Researcher: The target is a YfiR family protein from a Campylobacterota bacterium, perhaps one domain of it. The binder is a nanobody, and both chains are numbered sequentially from their first residue.
Target sequence: MRKILFSLILTVQVLAFDTPTAAKIFNKIFNEMSMQTPIRVYCINAKYQKVIQLAKDLKLEKNVTFADIVLVDALSEIPKGKHPIIFTTNLSVFRKNTHAIGAFYWEHGRPKIVFLQSRLQKHNITLSKSFQRYIVKELP
Starting binder sequence: DVQLVESGGGLVQPGGSLRLSCAASESISDSDYMAWYRQGPGEQRELVAVILPFDFTTYADSVKGRFTISRDNAKNMVYLLMSNLRPEDTAVYYCNRPGEKPWGQGTQVTVSS

This is the structural model for those sequences.
């Protein structure tokens, strides 16, 4: 009997990885966006704040003015004033907000990573060569 | 549904090694979440190893340091390298995506002297 098995019992399509594993994943994603480390991430979502704090090259930024990127899981988490580009864990945010340049979301038990080409171009974001495969021309 | 076929099982002595293979009928991208499970006689199926986006991995405590999950997306293959095998590793091993059905036939691993 393992504490990991408790996580399996709670596995639904929308459940993310444990916090340390999620930290490695988001660390990788943001590093592939050609930003300088530490990458300053504004995020009000308590779960993802913990993820950012464990990530090697990310730093939680409490003042959106100084952030390089905003991480949101819901439309309500988007800062109301001026803010930098958004990366989201919510497909609806990706579809509805033109500052959401990319997303990491679950679809039928599969994790998906996407970036919208037009939004990358508009915001002058260059992805690494290995991440080019995640660029889409149209919203999913 | 994706078809997953396990192979590579067999009879092995304690301390031995085996490499299990899982062939997928369609592409398993590097963002996919793939896992190995096992079910011993009279036991419930348990999670053994998971390969995560960007080939990050996690393991059940009972197999850490002995088992290695990997994949080859070009070949649509997932692997489980098992080393320093113990009698308690005897089980039918299955690969799957978490939350997906149906299960394949599995591949039998028997660790016995």
How does the starting design sit on the target?

Modeller: Every structure and every direction of binding change discussed here is a computational prediction, unconfirmed by measurement. In the model, the binder's second loop, CDR2, supplies the greasy centre. Its Phe54 lies among the target's Lys28, Ile29, Ile113, Phe131 and Tyr134, its Phe56 covers Lys24 and Ile25, and its Leu52 meets Phe17 and Thr21. CDR1 adds charge: the binder's Glu26 pairs with the target's Arg110, and Asp30 with Arg133, while Tyr33 rests on Trp106 and Pro111. In CDR3, the binder's Arg97 lies against the target's Arg110, despite their like charges. This design is the first parent sequence.

Researcher: Hey, E100L, in CDR3: good idea or bad idea for binding?

Modeller: Neither, by prediction; binding holds steady. In the parent sequence, Glu100 only grazes the target's His108, and Leu100 has no lasting contact at all. The binder also shifts a little. Probably the acid was contributing little, so a greasy side chain costs little. The parent sequence stays.

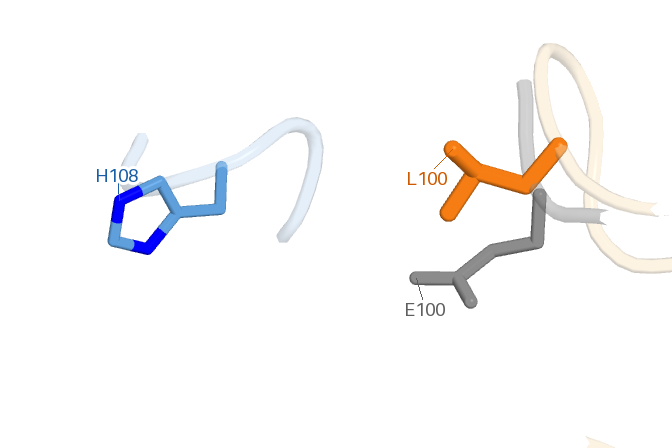
E100L beside the target's His108, with the old side chain in gray, the new one in orange and the target's residues in blue. Each close-up shows one of several predicted models, with close polar atoms joined by dashes; the text counts only contacts that most of the models share.

Researcher: Consider R97E, also in CDR3. Arg97 sits near a target arginine, so does reversing its charge raise, lower or preserve binding?

Modeller: It is predicted to lower it. On paper, Glu97 could pair with the target's Arg110 where Arg97 faces a like charge. But the model finds no placement of this candidate that can be trusted, so its new contacts can't be read. The contacts don't explain the loss; they only show that counting charges is not enough here. The parent sequence is unchanged.

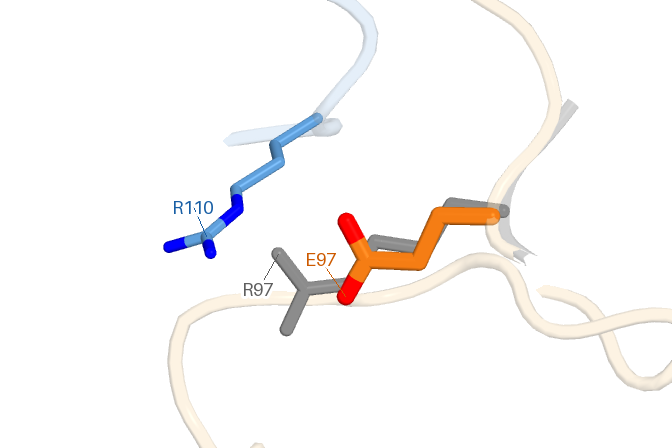
R97E laid onto the parent's pose, near the target's Arg110.

Researcher: What is the expected affinity change for the E100N variant?

Modeller: None to speak of. Asn100 is polar but uncharged, and it loses even the slight touch on the target's His108 without settling on anything else. As with leucine, the likely reason is that there was little contact here to lose. The parent sequence carries on.

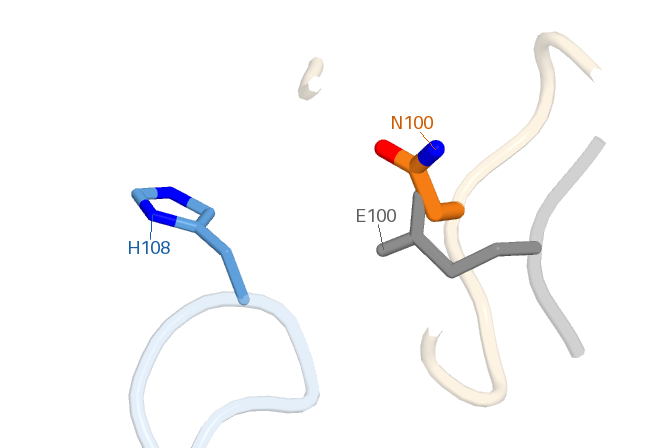
E100N beside the target's His108.

Researcher: Estimate whether P53Y, in CDR2, improves, impairs or maintains binding.

Modeller: It likely maintains it. That is a surprise, because Pro53 touches only the target's Phe104 and Pro111, while Tyr53 also reaches Lys112, Ile113 and Tyr134 and hydrogen-bonds to the backbone of Pro111 and Ile113. The binder shifts to allow this. The contacts alone would suggest a gain, and they don't show what offsets it. The parent sequence keeps its proline.

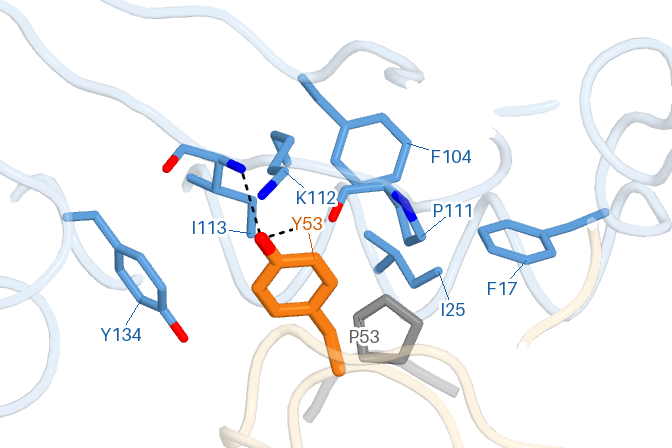
P53Y among target residues including Phe104, Pro111, Lys112, Ile113 and Tyr134.

Researcher: I was wondering whether E26D, in CDR1, makes this a weaker binder of the target.

Modeller: Not weaker, just equivalent, according to the prediction. Aspartate is one carbon shorter than glutamate but carries the same charge, and Asp26 keeps the salt bridge to the target's Arg110. The binder shifts slightly, and its Ser31 now rests on the target's Ile113. Keeping the charge pair is probably what matters most here. The parent sequence retains Glu26.

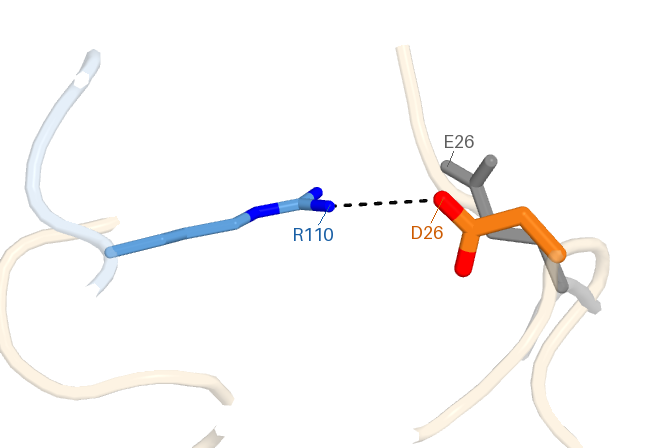
E26D facing the target's Arg110.

Researcher: Suppose someone swapped in E100S. Would that be an upgrade for binding?

Modeller: No, more of a wash, as modelled. Ser100 is small and makes no steady contact. The binder moves, so its Leu47 and Pro98 now meet the target's Val12, while Leu52 leaves Phe17. Those exchanges may roughly cancel. The parent sequence stands.

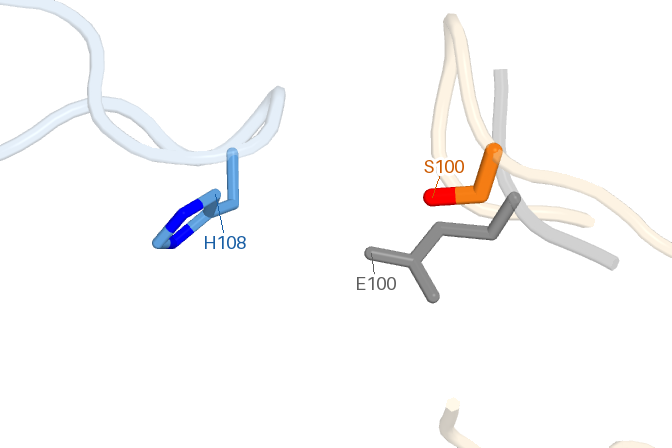
E100S beside the target's His108.

Researcher: Hey, S31E, in CDR1: good idea or bad idea?

Modeller: Neither, really; predicted binding is level. Ser31 just brushes the target's Pro111, whereas Glu31 lies against Ile113 and Tyr134. In the shifted pose, the binder's Tyr33 also gains Ala16, but Leu52 gives up Phe17. The longer side chain finds more surface, yet its charge gains no salt bridge, which may be why the extra contact brings no benefit. Ser31 stays in the parent sequence.

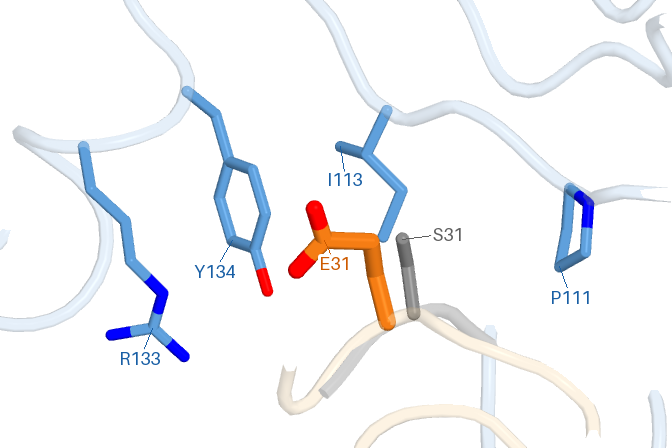
S31E near the target's Pro111, Ile113, Arg133 and Tyr134.

Researcher: Consider P98T, in CDR3. Does it raise, lower or preserve binding?

Modeller: The prediction is that it raises it. Pro98 has no steady contact with the target, and Thr98 does little more than graze His108. The visible changes are elsewhere: the binder shifts, Ser31 now meets the target's Tyr134, Tyr33 meets Val12, and Leu52 loses Phe17. The new side chain's own contact is too slight to account for the gain, so the benefit may come through the shift. The candidate with Thr98 becomes the parent sequence.

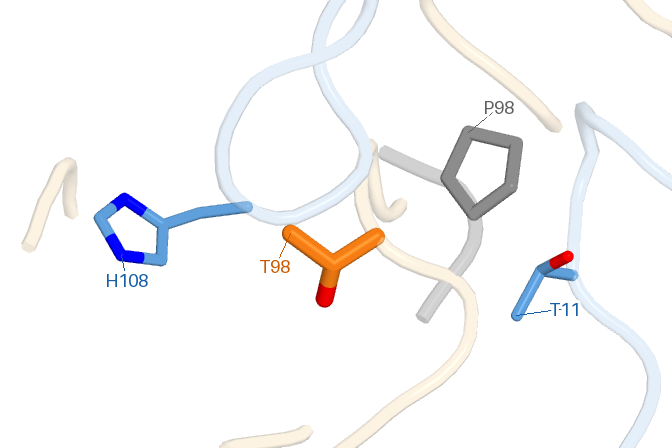
P98T near the target's Thr11 and His108.

Researcher: On that new parent sequence, what is the expected affinity change for the E100Y variant?

Modeller: No real change. Here Glu100 lightly touches the target's Ile9, and Tyr100 settles against Thr11 instead. A large aromatic ring does find something to rest on, but one contact at the edge is probably too little to matter. The parent sequence remains the one with Thr98 and Glu100.

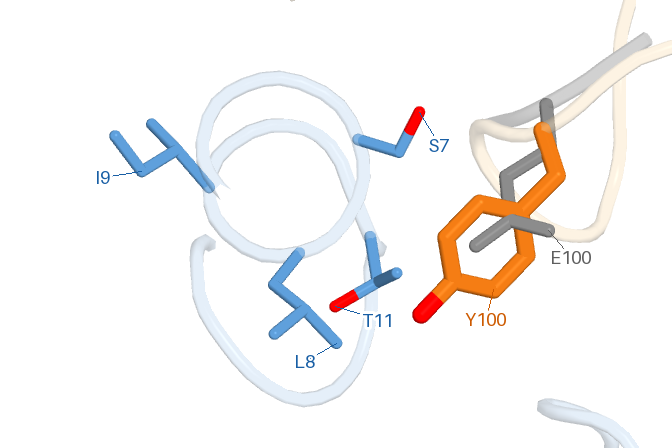
E100Y near the target's Ser7, Leu8, Ile9 and Thr11.

Researcher: Estimate whether F54D, in CDR2, improves, impairs or maintains binding.

Modeller: It likely impairs it, and by a large margin. In the parent sequence, Phe54 is surrounded by the target's Ile25, Lys28, Ile29, Ile113, Phe131 and Tyr134. Asp54 is small and charged, and the model no longer gives a dependable placement. A lysine is nearby, but most of these neighbours are greasy, so an acid probably can't replace what the ring provides. Phe54 stays.

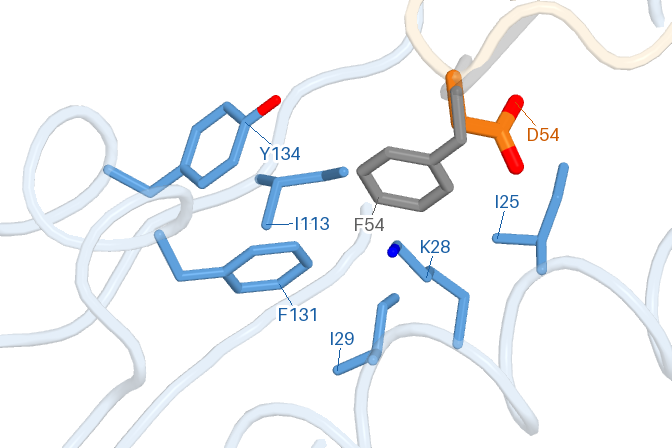
F54D laid onto the parent's pose, among the target's Ile25, Lys28, Ile29, Ile113, Phe131 and Tyr134.

Researcher: And F54L, which stays greasy: does it make this a weaker binder of the target?

Modeller: Yes, a weaker binder by prediction, though the drop is smaller than with aspartate. Leu54 still touches the target's Lys28, Ile113, Phe131 and Tyr134, but it loses Ile25 and Ile29. The binder's Phe56 picks up Lys28, which doesn't make up the difference. Leucine is smaller and has no ring, so it probably fills the site less well. The parent sequence keeps Phe54.

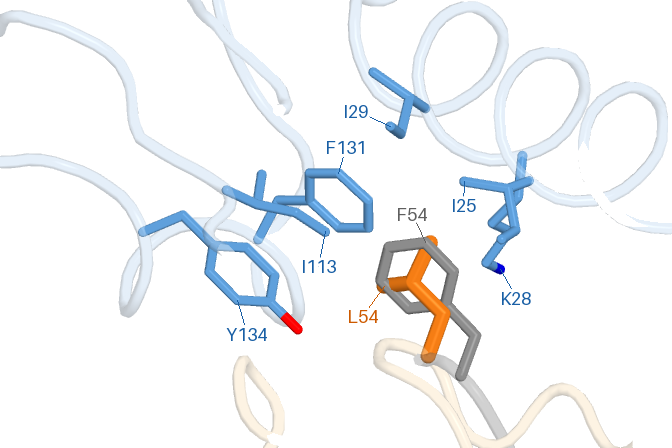
F54L among the target's Ile25, Lys28, Ile29, Ile113, Phe131 and Tyr134.

Researcher: Suppose someone swapped in F56K, two positions along in CDR2. Would that be an upgrade?

Modeller: No, a downgrade, and a large one in the prediction. Phe56 lies across the target's Lys24 and Ile25. Lys56 would bring a positive charge towards Lys24 and give up the aromatic surface, and the model can't place this candidate reliably. Like charges and the lost ring are both plausible reasons. The parent sequence is unchanged.

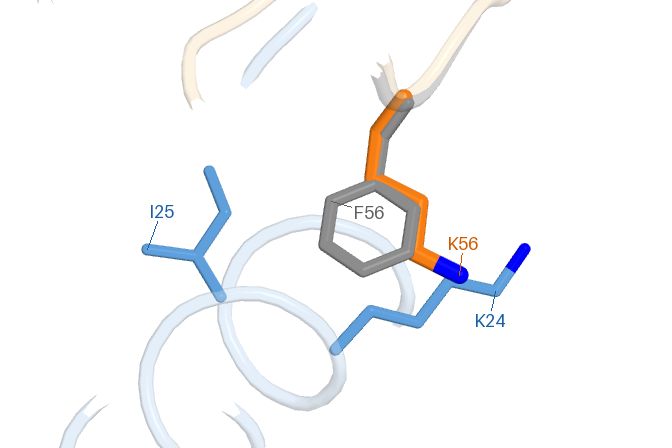
F56K laid onto the parent's pose, near the target's Lys24 and Ile25.

Researcher: Hey, V50F, at the start of CDR2: good idea or bad idea?

Modeller: A bad idea, as modelled; binding drops sharply. Val50 is a compact side chain resting on the target's Val12. Phe50 is just as greasy but much bulkier, and no reliable pose comes out. Since the greasy character is kept, size is the likelier problem. Val50 stays in the parent sequence.

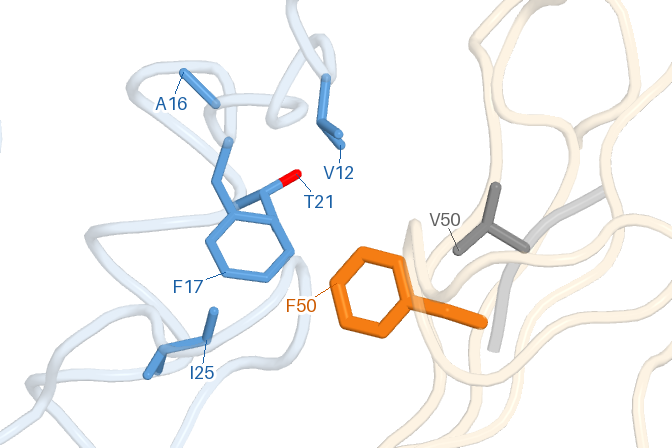
V50F near the target's Val12, Ala16, Phe17, Thr21 and Ile25.

Researcher: Consider A35D, at the end of CDR1. Does it raise, lower or preserve binding?

Modeller: It lowers it, and the predicted loss is large. Ala35 is tiny and only skims the target's Val12. Asp35 is larger and charged, and the model loses a trustworthy pose. A charge facing a greasy valine is a poor match, though so slight a contact may not be the whole story. The parent sequence keeps Ala35.

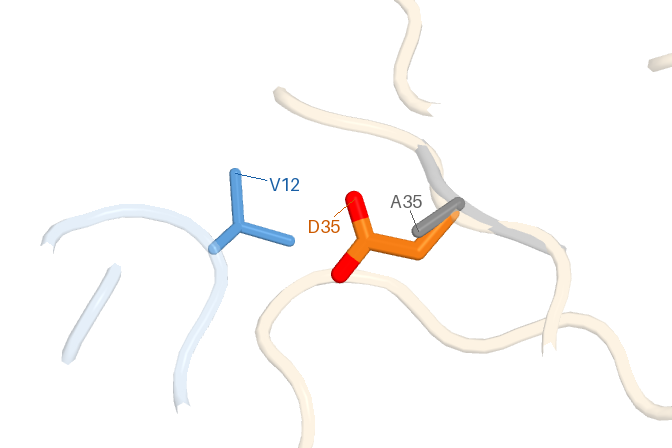
A35D laid onto the parent's pose, near the target's Val12.

Researcher: What is the expected affinity change for S31T, back in CDR1?

Modeller: An increase. Ser31 already rests on the target's Ile113 and Tyr134. Thr31 keeps both contacts and adds a hydrogen bond to the backbone of Pro111. As the binder shifts, the backbone of its Ser27 hydrogen-bonds to Arg110, and Asp30 bonds to and rests on Tyr134. In exchange, Tyr33 leaves Val12, Leu47 leaves Leu15 and Pro53 leaves Pro111. Threonine keeps serine's hydroxyl and adds a methyl group, which plausibly suits a spot that is part greasy, part polar. This candidate, with Thr31 and Thr98, is the new parent sequence.

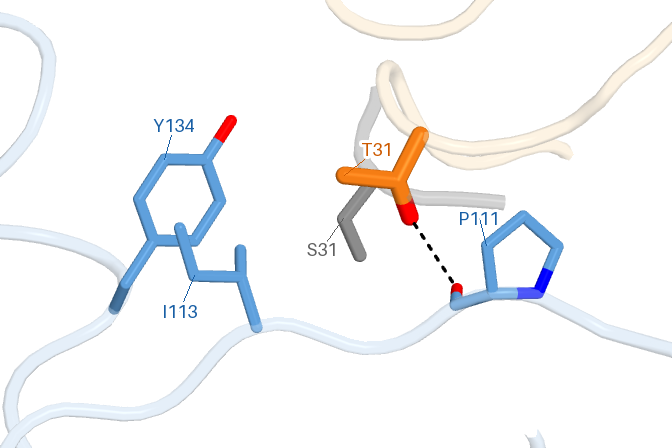
S31T near the target's Pro111, Ile113 and Tyr134.

Researcher: Estimate whether T58Y, late in CDR2, improves, impairs or maintains binding.

Modeller: It likely improves it. Thr58 has no steady contact with the target, while Tyr58 is long enough to reach Lys24 and hydrogen-bond to it. Nothing else is seen to change, so the new bond is the natural explanation, though still an inference. This candidate replaces the parent sequence.

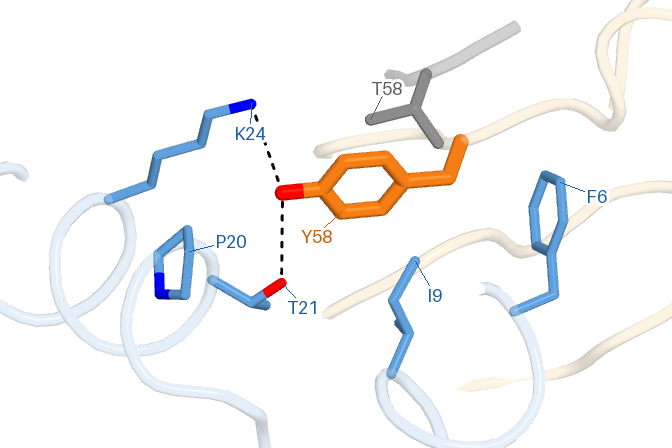
T58Y near the target's Phe6, Ile9, Pro20, Thr21 and Lys24.

Researcher: That was the last mutation. Which sequence is the best overall, and how does it compare with the start?

Modeller: The best is the one carrying S31T/T58Y/P98T, and its predicted binding is far better than the starting design's. The model is only moderately confident of its interface.
Final binder sequence: DVQLVESGGGLVQPGGSLRLSCAASESISDTDYMAWYRQGPGEQRELVAVILPFDFTYYADSVKGRFTISRDNAKNMVYLLMSNLRPEDTAVYYCNRTGEKPWGQGTQVTVSS

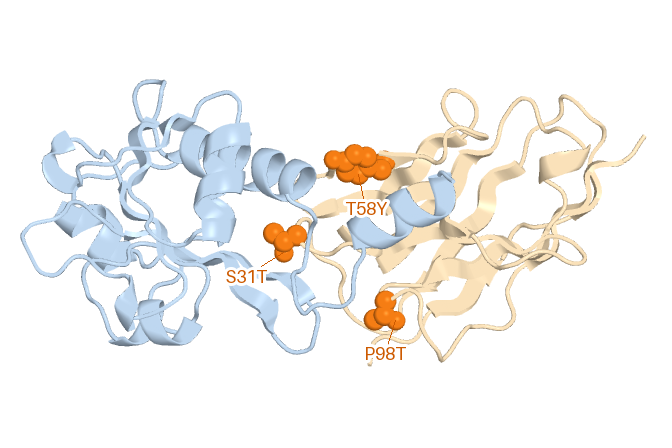
The whole final complex, with the target in pale blue, the binder in pale orange and the side chains of S31T, T58Y and P98T as orange spheres.

Researcher: So what does this target want from a binder?

Modeller: The predictions favor a greasy, aromatic CDR2 at the centre. Position 54 wants phenylalanine among the target's Ile25, Lys28, Ile29, Ile113, Phe131 and Tyr134; leucine is expected to cost some binding and aspartate much more. Position 56 also favors phenylalanine, over Lys24 and Ile25, and lysine there is best avoided. At position 58, a tyrosine that can reach Lys24 looks helpful.

In CDR1, an acid at position 26 suits the target's Arg110, and glutamate and aspartate come out alike. Asp30 and Asp32 also form salt bridges in the final model, with Arg133 and Arg110, but neither was varied. Position 31 favors a small side chain with a hydroxyl and a methyl; glutamate brought no gain, though it was tried on an earlier parent sequence.

Near the target's Val12, keep positions 35 and 50 compact: an acid at the first and a bulky ring at the second are both predicted to be very costly. In CDR3, keep Arg97, even though its contacts don't explain why glutamate does worse. Thr98 is favored over proline, for reasons that also remain unclear. Position 100 tolerates everything tried, so it is a poor place to look for gains. And as P53Y shows, more contacts in a model need not mean tighter predicted binding.